Scientist: The target is a sensor histidine kinase of the NtrC family from unclassified Candidatus Rokubacteria, possibly just one domain: MSRIGRQRRILVVEDDEMVRDAVAMMLRTDDHEVVTASTAAEALGLLERGSYDVIVSDLRIPYMDGPTFYREVKQRWPAALPRLIFMTGSAEDPESARFLRETGVPVLAKPFTPESLRQAVQRAFGAP

The starting design is a 63-residue minibinder: SDDEDEIERRIARLRRRYRRLKRRLRDGGDDDETRTQITPGLLRYAIELIELLAERSRARRRQ

Predicted starting complex, target first:
């Protein structure tokens, strides 16, 4: 427990309340500060008002897909872009795979565990 | 499809169990024993939900 990495402020973007709560609970078990957003618009508003060490976002959010969200972050908060992680439901989705390959955004493929989520967050902290 | 419908039923049951367990945590307030007994269960349900959502996604692509 005491050997877990430095506490971070993490933004979680997920429209499903139970999944959002679950991911937040997993991260809070590692003593991170977690802020949640249920829409991309809410997430962009939070980014405008504060800073985050990591952004964990579902790739598929109603009303604004992941590629559009990625472009907004890239344009408005380029310093946050290396700390973006997408959660995806399938590695076999060709359109999603192309986007992720072309951008290099780290992927957390569903199903994932608390351990794999922890590792994805820690790797995002270490990115240059 | 029949596979997708079954997965949806499993998801619905899991959501009900999760909400029930979470209500116990909320209703228990700051009781450390309640948190210690309930938190691992909530985490287990969360992992199971994520697995079911991935299974649902695969079933949708097969159709």
């Amino acid at each position: 427990m005491s050997r877990i990495g430095r506490q971070r402020r993490i933004l979680v973007v997920e429209d499903d309340e139970m999944v959002r709560d679950a991911v937040a609970m997993m991260l809070r078990t590692d003593d991170h500060e977690v802020v949640t957003a249920s829409t991309a618009a809410e997430a962009l508003g939070l980014l405008e008002r504060g800073s985050y060490d990591v952004i964990v976002s579902d790739l598929r959010i109603p009303y604004m897909d992941g590629p559009t969200f990625y472009r907004e972050v890239k344009q408005r908060w380029p310093a946050a872009l290396p700390r973006l992680i997408f959660m995806t439901g399938s590695a076999e989705d060709p359109e999603s795979a192309r986007f992720l390959r072309e951008t290099g955004v780290p992927v957390l493929a569903k199903p994932f565990t608390p351990e794999s989520l922890r590792q994805a967050v820690q790797r995002a902290f270490g990115a240059p | 499809s029949d596979d997708e419908d079954e997965i949806e039923r499993r998801i619905a049951r899991l959501r009900r169990r999760y909400r029930r367990l979470k209500r116990r945590l909320r209703d228990g307030g700051d009781d450390d024993e309640t948190r210690t007994q309930i938190t691992p269960g909530l985490l287990r349900y969360a992992i199971e939900l994520i697995e079911l959502l991935a299974e649902r996604s695969r079933a949708r692509r097969r159709q």

Where do they meet?

Colleague: Two binder helices face a target site comprising helical residues Glu17, Met18, Val19, Asp21, Ala22, Met25, Met26, Thr29 and Pro114, and loop residues Asp16, Gly89 and Lys110 through Thr113. All structures and changes in binding here are computed, not measured.

Scientist: Binder Leu42, in helix 2, rests against target Met25. Is L42W positive, negative or null for affinity?

Colleague: Negative, most likely. The mutant has no reliable predicted pose, perhaps because tryptophan is too bulky beside Met25. The starting design remains the baseline.

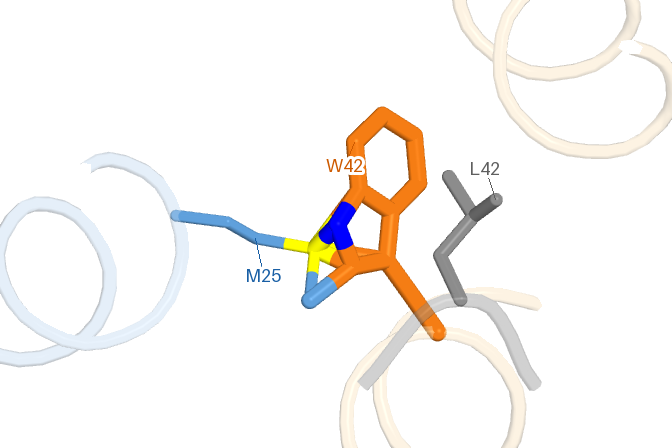
L42W beside target Met25, with the old side chain gray, the new one orange and target residues blue. In every panel, a dashed line is a polar contact in that particular model; the description keeps to bonds found in a majority of the models.

Scientist: Arg61, at the end of helix 2, grazes target Ser90. Would R61Q be a step backward?

Colleague: No, the prediction is more like standing still. Glutamine meets target Ala91, apparently too peripheral a contact to matter. The baseline stays.

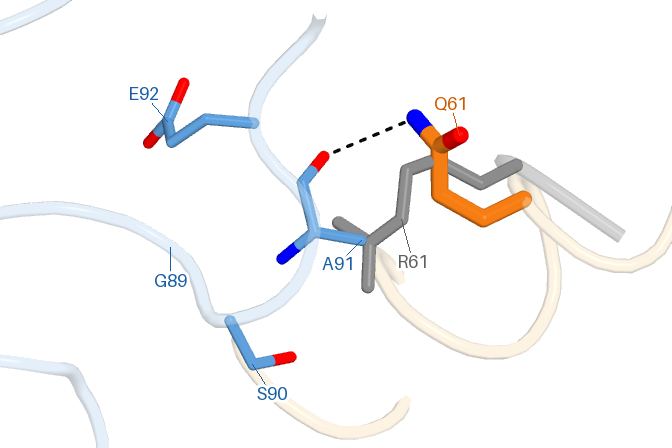
R61Q with target Gly89, Ser90, Ala91 and Glu92.

Scientist: Arg19, in helix 1, has no lasting target contact. How does R19F change affinity?

Colleague: It probably raises it. Phenylalanine lies against target Glu17 and Met18. The gain could come from that packing or from removing an arginine on a crowded, positively charged helix. This mutant becomes the baseline.

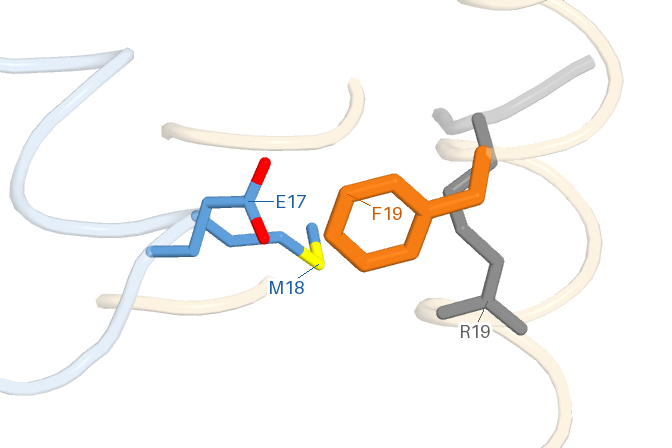
R19F with target Glu17 and Met18.

Scientist: Binder Lys22 forms salt bridges with target Glu17 and Asp21, Leu43 touches target Met26, and Arg58 brushes target Ser90. Would you expect K22E, L43E and R58I together to destabilise the complex?

Colleague: Yes, severely, and no dependable pose is predicted, so they are dropped. Glu22 would face like charges and Glu43 would put charge against a greasy surface, though the effects can't be separated.

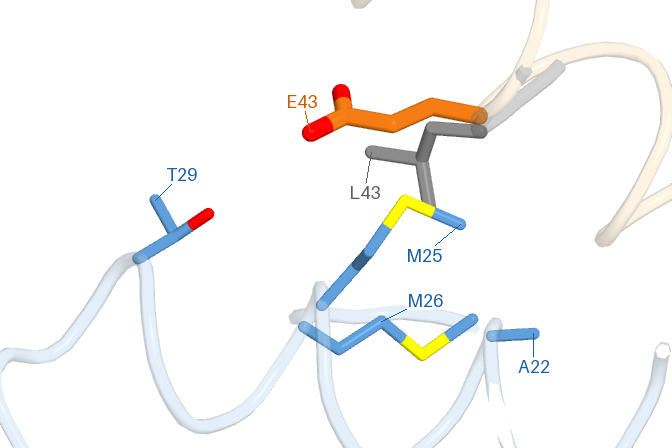
L43E, laid onto the earlier design's pose, with target Ala22, Met25, Met26 and Thr29.

Scientist: Binder Phe19 contacts target Glu17 and Met18, Ala54 touches target Pro111, and Arg58 still skims Ser90. How would you rate F19Y, A54V and R58H together?

Colleague: Most likely negative for affinity. Tyr19 hydrogen-bonds to Glu17 but leaves Met18, Val54 meets target Lys110, and His58 has no stable partner. Binder Lys22 also loses its bridge to Glu17. The new hydrogen bond may not repay those losses, but no one mutation can be blamed. We keep the baseline.

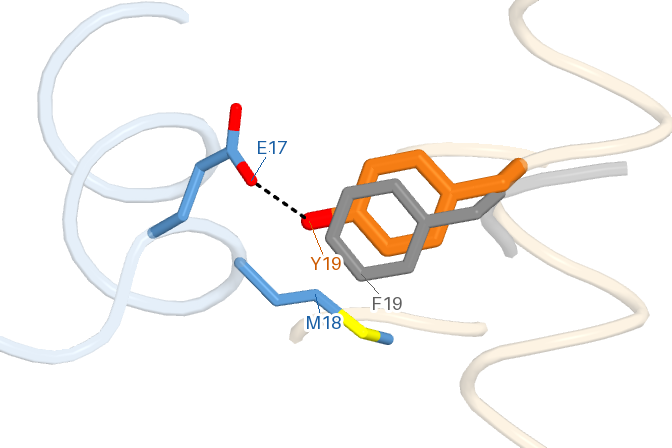
F19Y with target Glu17 and Met18.

Scientist: Tyr18, in helix 1, sits against target Met18 and Asp21 and hydrogen-bonds to Asp21. Would Y18F set the binder back?

Colleague: Yes, predicted binding worsens sharply and the pose becomes uncertain. Only the hydroxyl is removed, which suggests its hydrogen bond anchors the binder. Tyrosine stays.

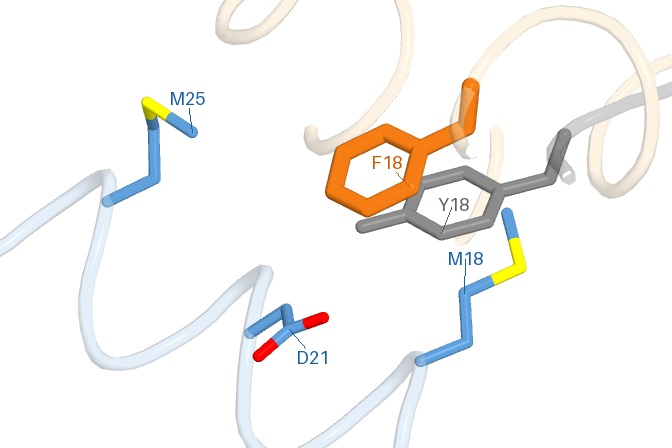
Y18F with target Met18, Asp21 and Met25.

Scientist: In this baseline, binder Arg61 touches target Ala91. What does R61A do to affinity?

Colleague: It probably leaves it unchanged. Alanine gives up the contact at no evident cost, so this helix end seems to contribute little. The baseline stands.

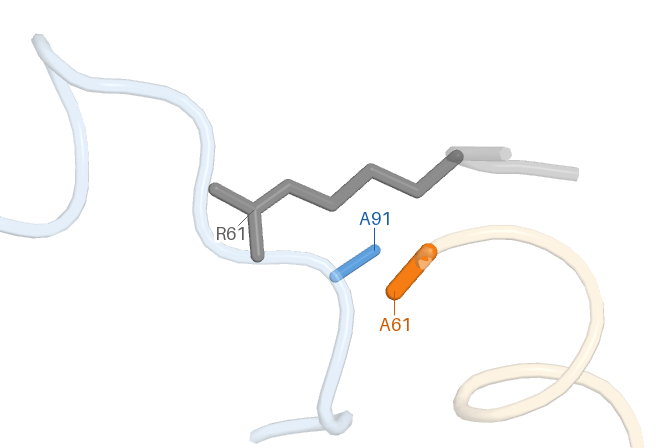
R61A with target Ala91.

Scientist: Ile50, in helix 2, contacts target Val19, Lys110, Pro111 and Phe112. Would I50M destabilise the complex?

Colleague: No, the complex is likely stabilised, and this is the new baseline. Methionine keeps the loop contacts but leaves Val19. Binder Tyr18 gains a hydrogen bond to target Ala22's backbone, while binder Lys22, Ala46 and Ile47 lose contact with target Glu17, Ala22 and Met26, respectively. A flexible, unbranched side chain may let the helices settle differently.

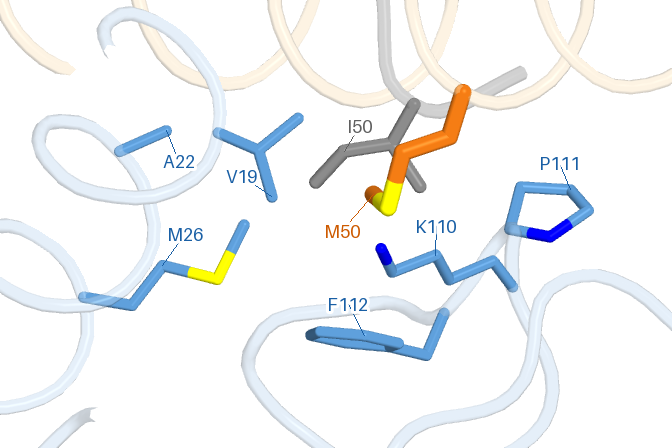
I50M with target Val19, Ala22, Met26, Lys110, Pro111 and Phe112.

Scientist: Tyr45, in helix 2, only grazes target Met18. Is Y45L positive, negative or null for affinity?

Colleague: Null, most likely. Leucine is just as marginal against Met18, so the ring seems to add little. It isn't carried forward.

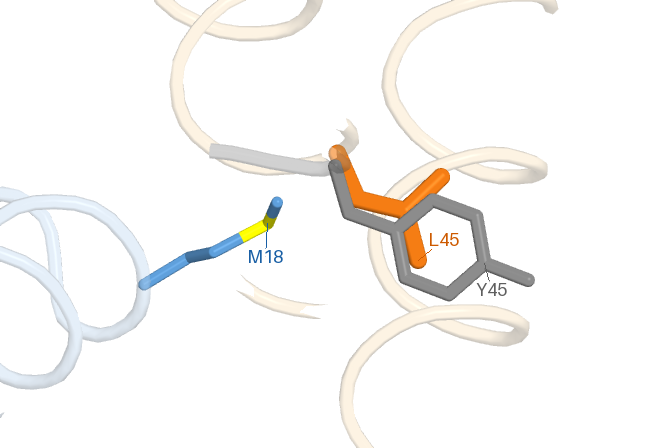
Y45L with target Met18.

Scientist: Arg15, in helix 1, forms a salt bridge with target Asp16 and leans on target Met18. Would R15V be a step backward?

Colleague: Yes, a large one in the prediction, with no trustworthy pose. Valine has neither the charge nor the reach to pair with Asp16, a plausible explanation. Arginine stays.

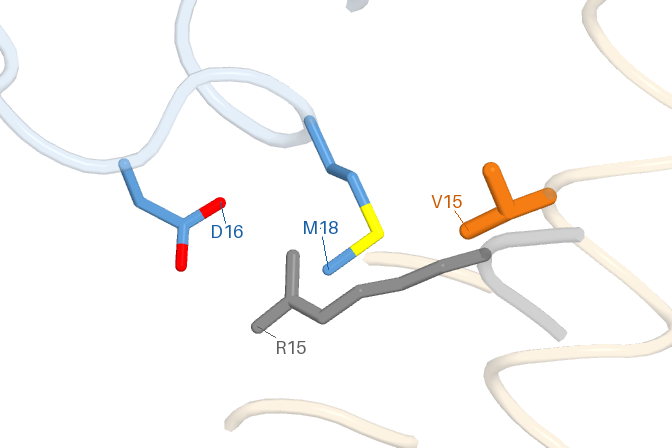
R15V with target Asp16 and Met18.

Scientist: Binder Asp27 and Ala54 currently have no steady partners, while Leu43 contacts target Met25, Met26 and Pro114. How do D27A, L43I and A54V together change affinity?

Colleague: They probably raise it, and all three enter the baseline. Ala27 stays clear of the target, Ile43 keeps Met26 and Pro114 but leaves Met25, and Val54 reaches target Gly89 and Lys110. A closer hydrophobic fit may help, but credit can't be assigned, and A54V also appeared in a losing combination.

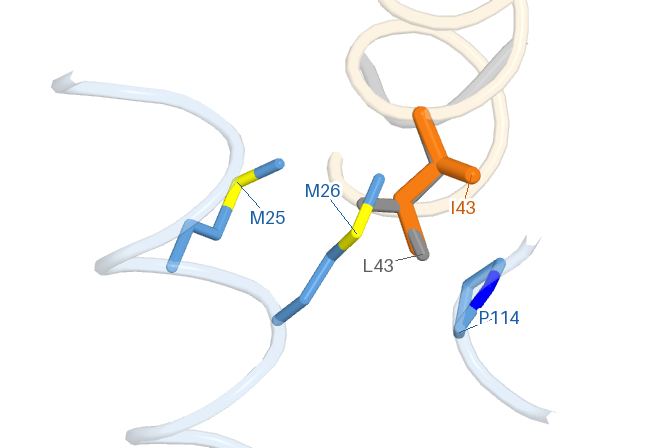
L43I with target Met25, Met26 and Pro114.

Scientist: Binder Tyr45 still only brushes target Met18. Would Y45L destabilise this newer complex?

Colleague: No, stability likely stays the same. Leucine again hardly reaches Met18, consistent with a position at the rim. The baseline is unchanged.

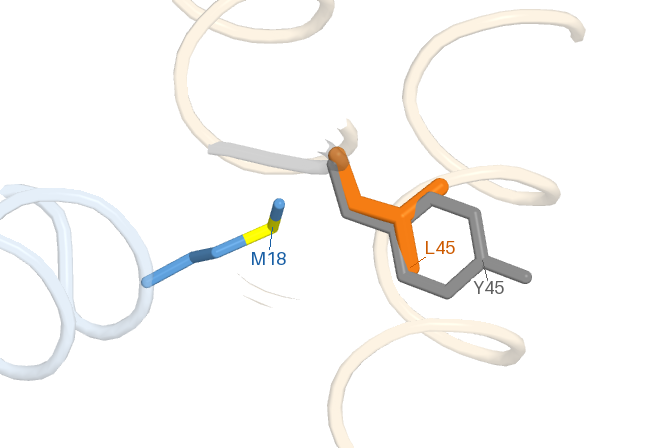
Y45L with target Met18.

Scientist: Binder Leu14 touches target Met18, Phe19 touches Glu17 and Met18, and Ile47 touches target Thr113. How would you rate L14R, F19L and I47W together?

Colleague: Strongly negative for affinity, most likely, with no convincing pose. Arg14 could disturb the hydrophobic contact with Met18, or Trp47 could crowd the target loop, but neither is tested alone. All three are discarded.

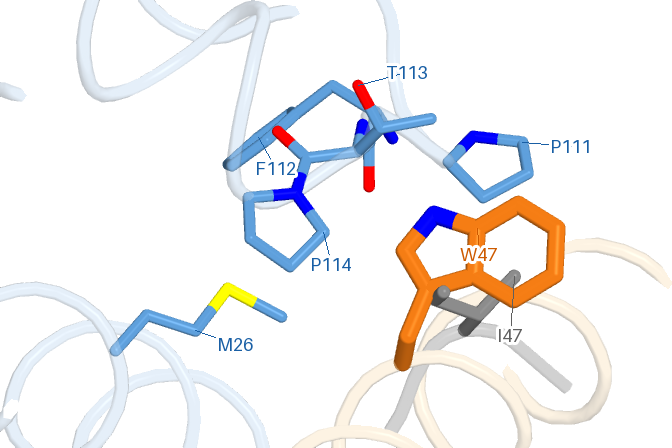
I47W with target Met26, Pro111, Phe112, Thr113 and Pro114.

Scientist: Binder Leu42 still rests on target Met25. Would L42Y be a step backward?

Colleague: Yes, modelled binding worsens greatly. Tyrosine keeps Met25 and hydrogen-bonds to target Asp21, binder Lys22 regains Glu17, and Met50 reaches target Val19. Yet binder Tyr18 loses its bond to the Ala22 backbone, and Phe19 leaves Met18. As with tryptophan, a large ring here may unseat the binder, so leucine stays.

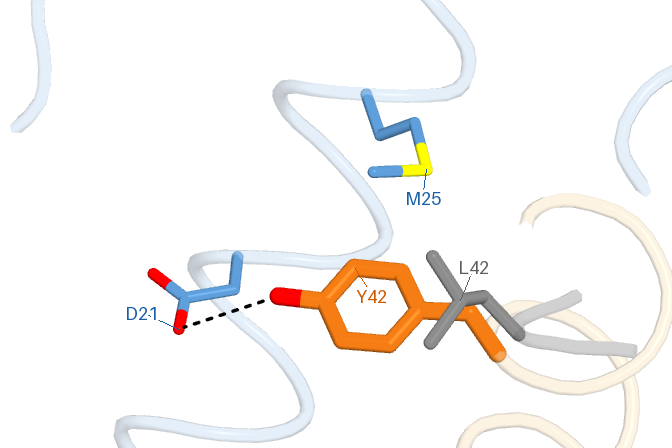
L42Y with target Asp21 and Met25.

Scientist: Lys22, in helix 1, has a salt bridge to target Asp21. How does K22R affect affinity?

Colleague: It probably leaves it unchanged. Arginine keeps the bridge and lies against Asp21, so either positive residue seems to serve. Elsewhere, binder Arg61 approaches the like-charged target Arg60. The baseline keeps lysine.

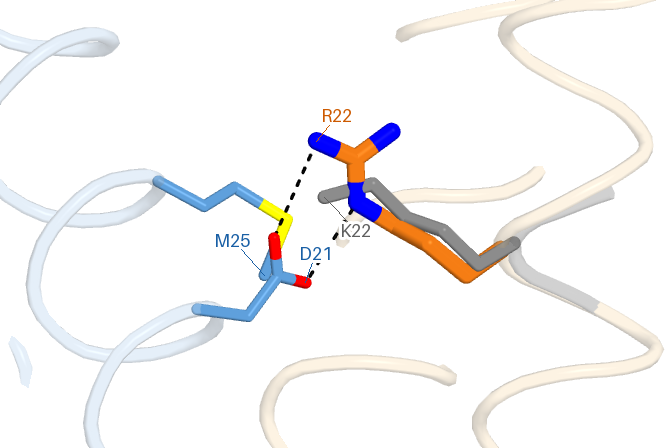
K22R with target Asp21 and Met25.

Scientist: Binder Phe19 lies against target Glu17 and Met18. Would you expect F19A to destabilise the complex?

Colleague: No, stability likely holds about level. Alanine loses those contacts and binder Tyr18 loses its Ala22 backbone bond, while Met50 gains Val19. So neither the ring nor that bond looks essential, and R19F may have helped mainly by removing arginine. Phe19 remains in the baseline.

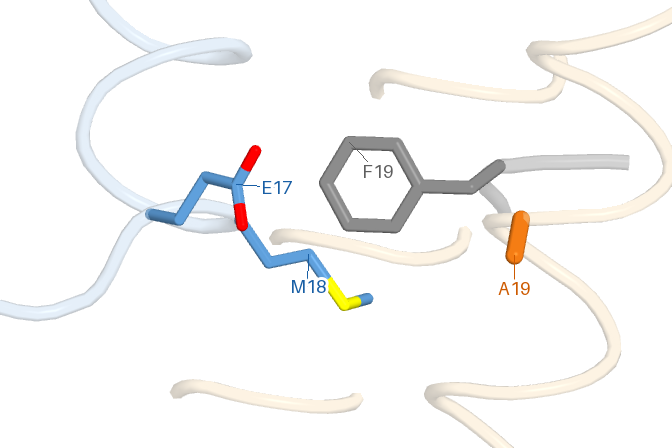
F19A with target Glu17 and Met18.

Scientist: Binder Arg15 pairs with target Asp16, Tyr18 hydrogen-bonds to target Asp21 and Ala22, and Met50 lines the target loop from Lys110 to Phe112. Are R15F, Y18M and M50L together positive, negative or null?

Colleague: Very negative for predicted affinity, without a credible pose, so they are rejected. Losing the charge at 15 and the hydroxyl at 18 could explain it, given the earlier single mutants. M50L itself can't be judged.

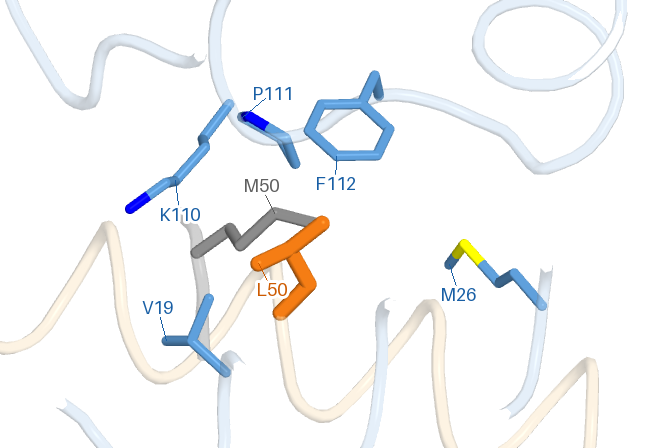
M50L with target Val19, Met26, Lys110, Pro111 and Phe112.

Scientist: Binder Lys22 still pairs with target Asp21. Would K22W set the binder back?

Colleague: Yes, predicted binding is much weaker. Tryptophan only skims Asp21 and Met25, and although binder Met50 gains Val19, Tyr18 loses both its hydrogen bond and its packing with Asp21. The mutation appears to cost the salt bridge and dislodge the neighbouring tyrosine, so it is dropped.

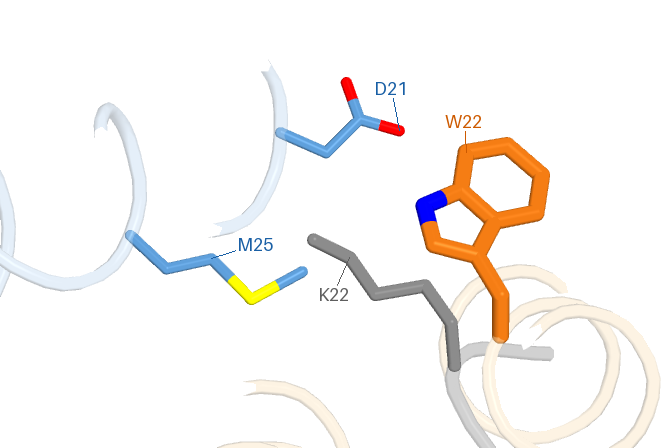
K22W with target Asp21 and Met25.

Scientist: Which design comes out best overall?

Colleague: The baseline carrying R19F, D27A, L43I, I50M and A54V, with a confidently modelled interface and much better predicted binding than the start: SDDEDEIERRIARLRRRYFRLKRRLRAGGDDDETRTQITPGLIRYAIELMELLVERSRARRRQ

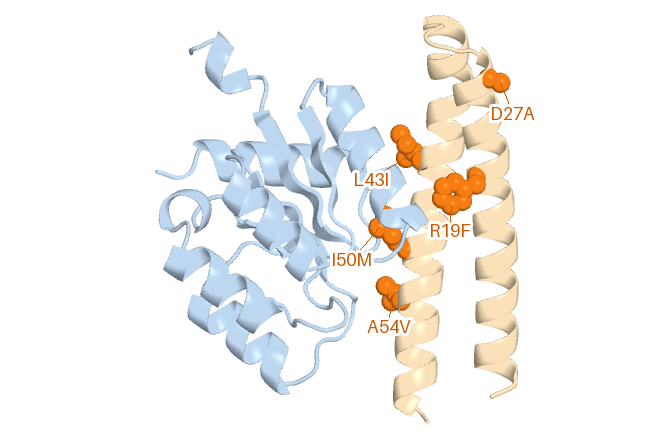
The final complex, with the target pale blue, the binder pale orange and side chains that differ from the start as orange spheres.

Scientist: So what does this target want from a binder?

Colleague: On helix 1, the predictions favor polar partners for the target's acids: arginine at 15 for Asp16, and tyrosine at 18 plus lysine or arginine at 22 for Asp21. Leu14 and Phe19 help cover target Met18, though alanine does about as well at 19.

On helix 2, they favor nonaromatic hydrophobic side chains: leucine at 42 against Met25, and methionine over isoleucine at 50 against the Lys110 to Phe112 loop. Isoleucine at 43 and 47 and valine at 54 complete that face, without individual tests. Positions 45 and 61 tolerate the changes tried.

The predictions argue against large rings at 22 or 42, and against removing the charge at 15 or the hydroxyl at 18. Acids at 22 and 43 also look risky, though they appear only in combination.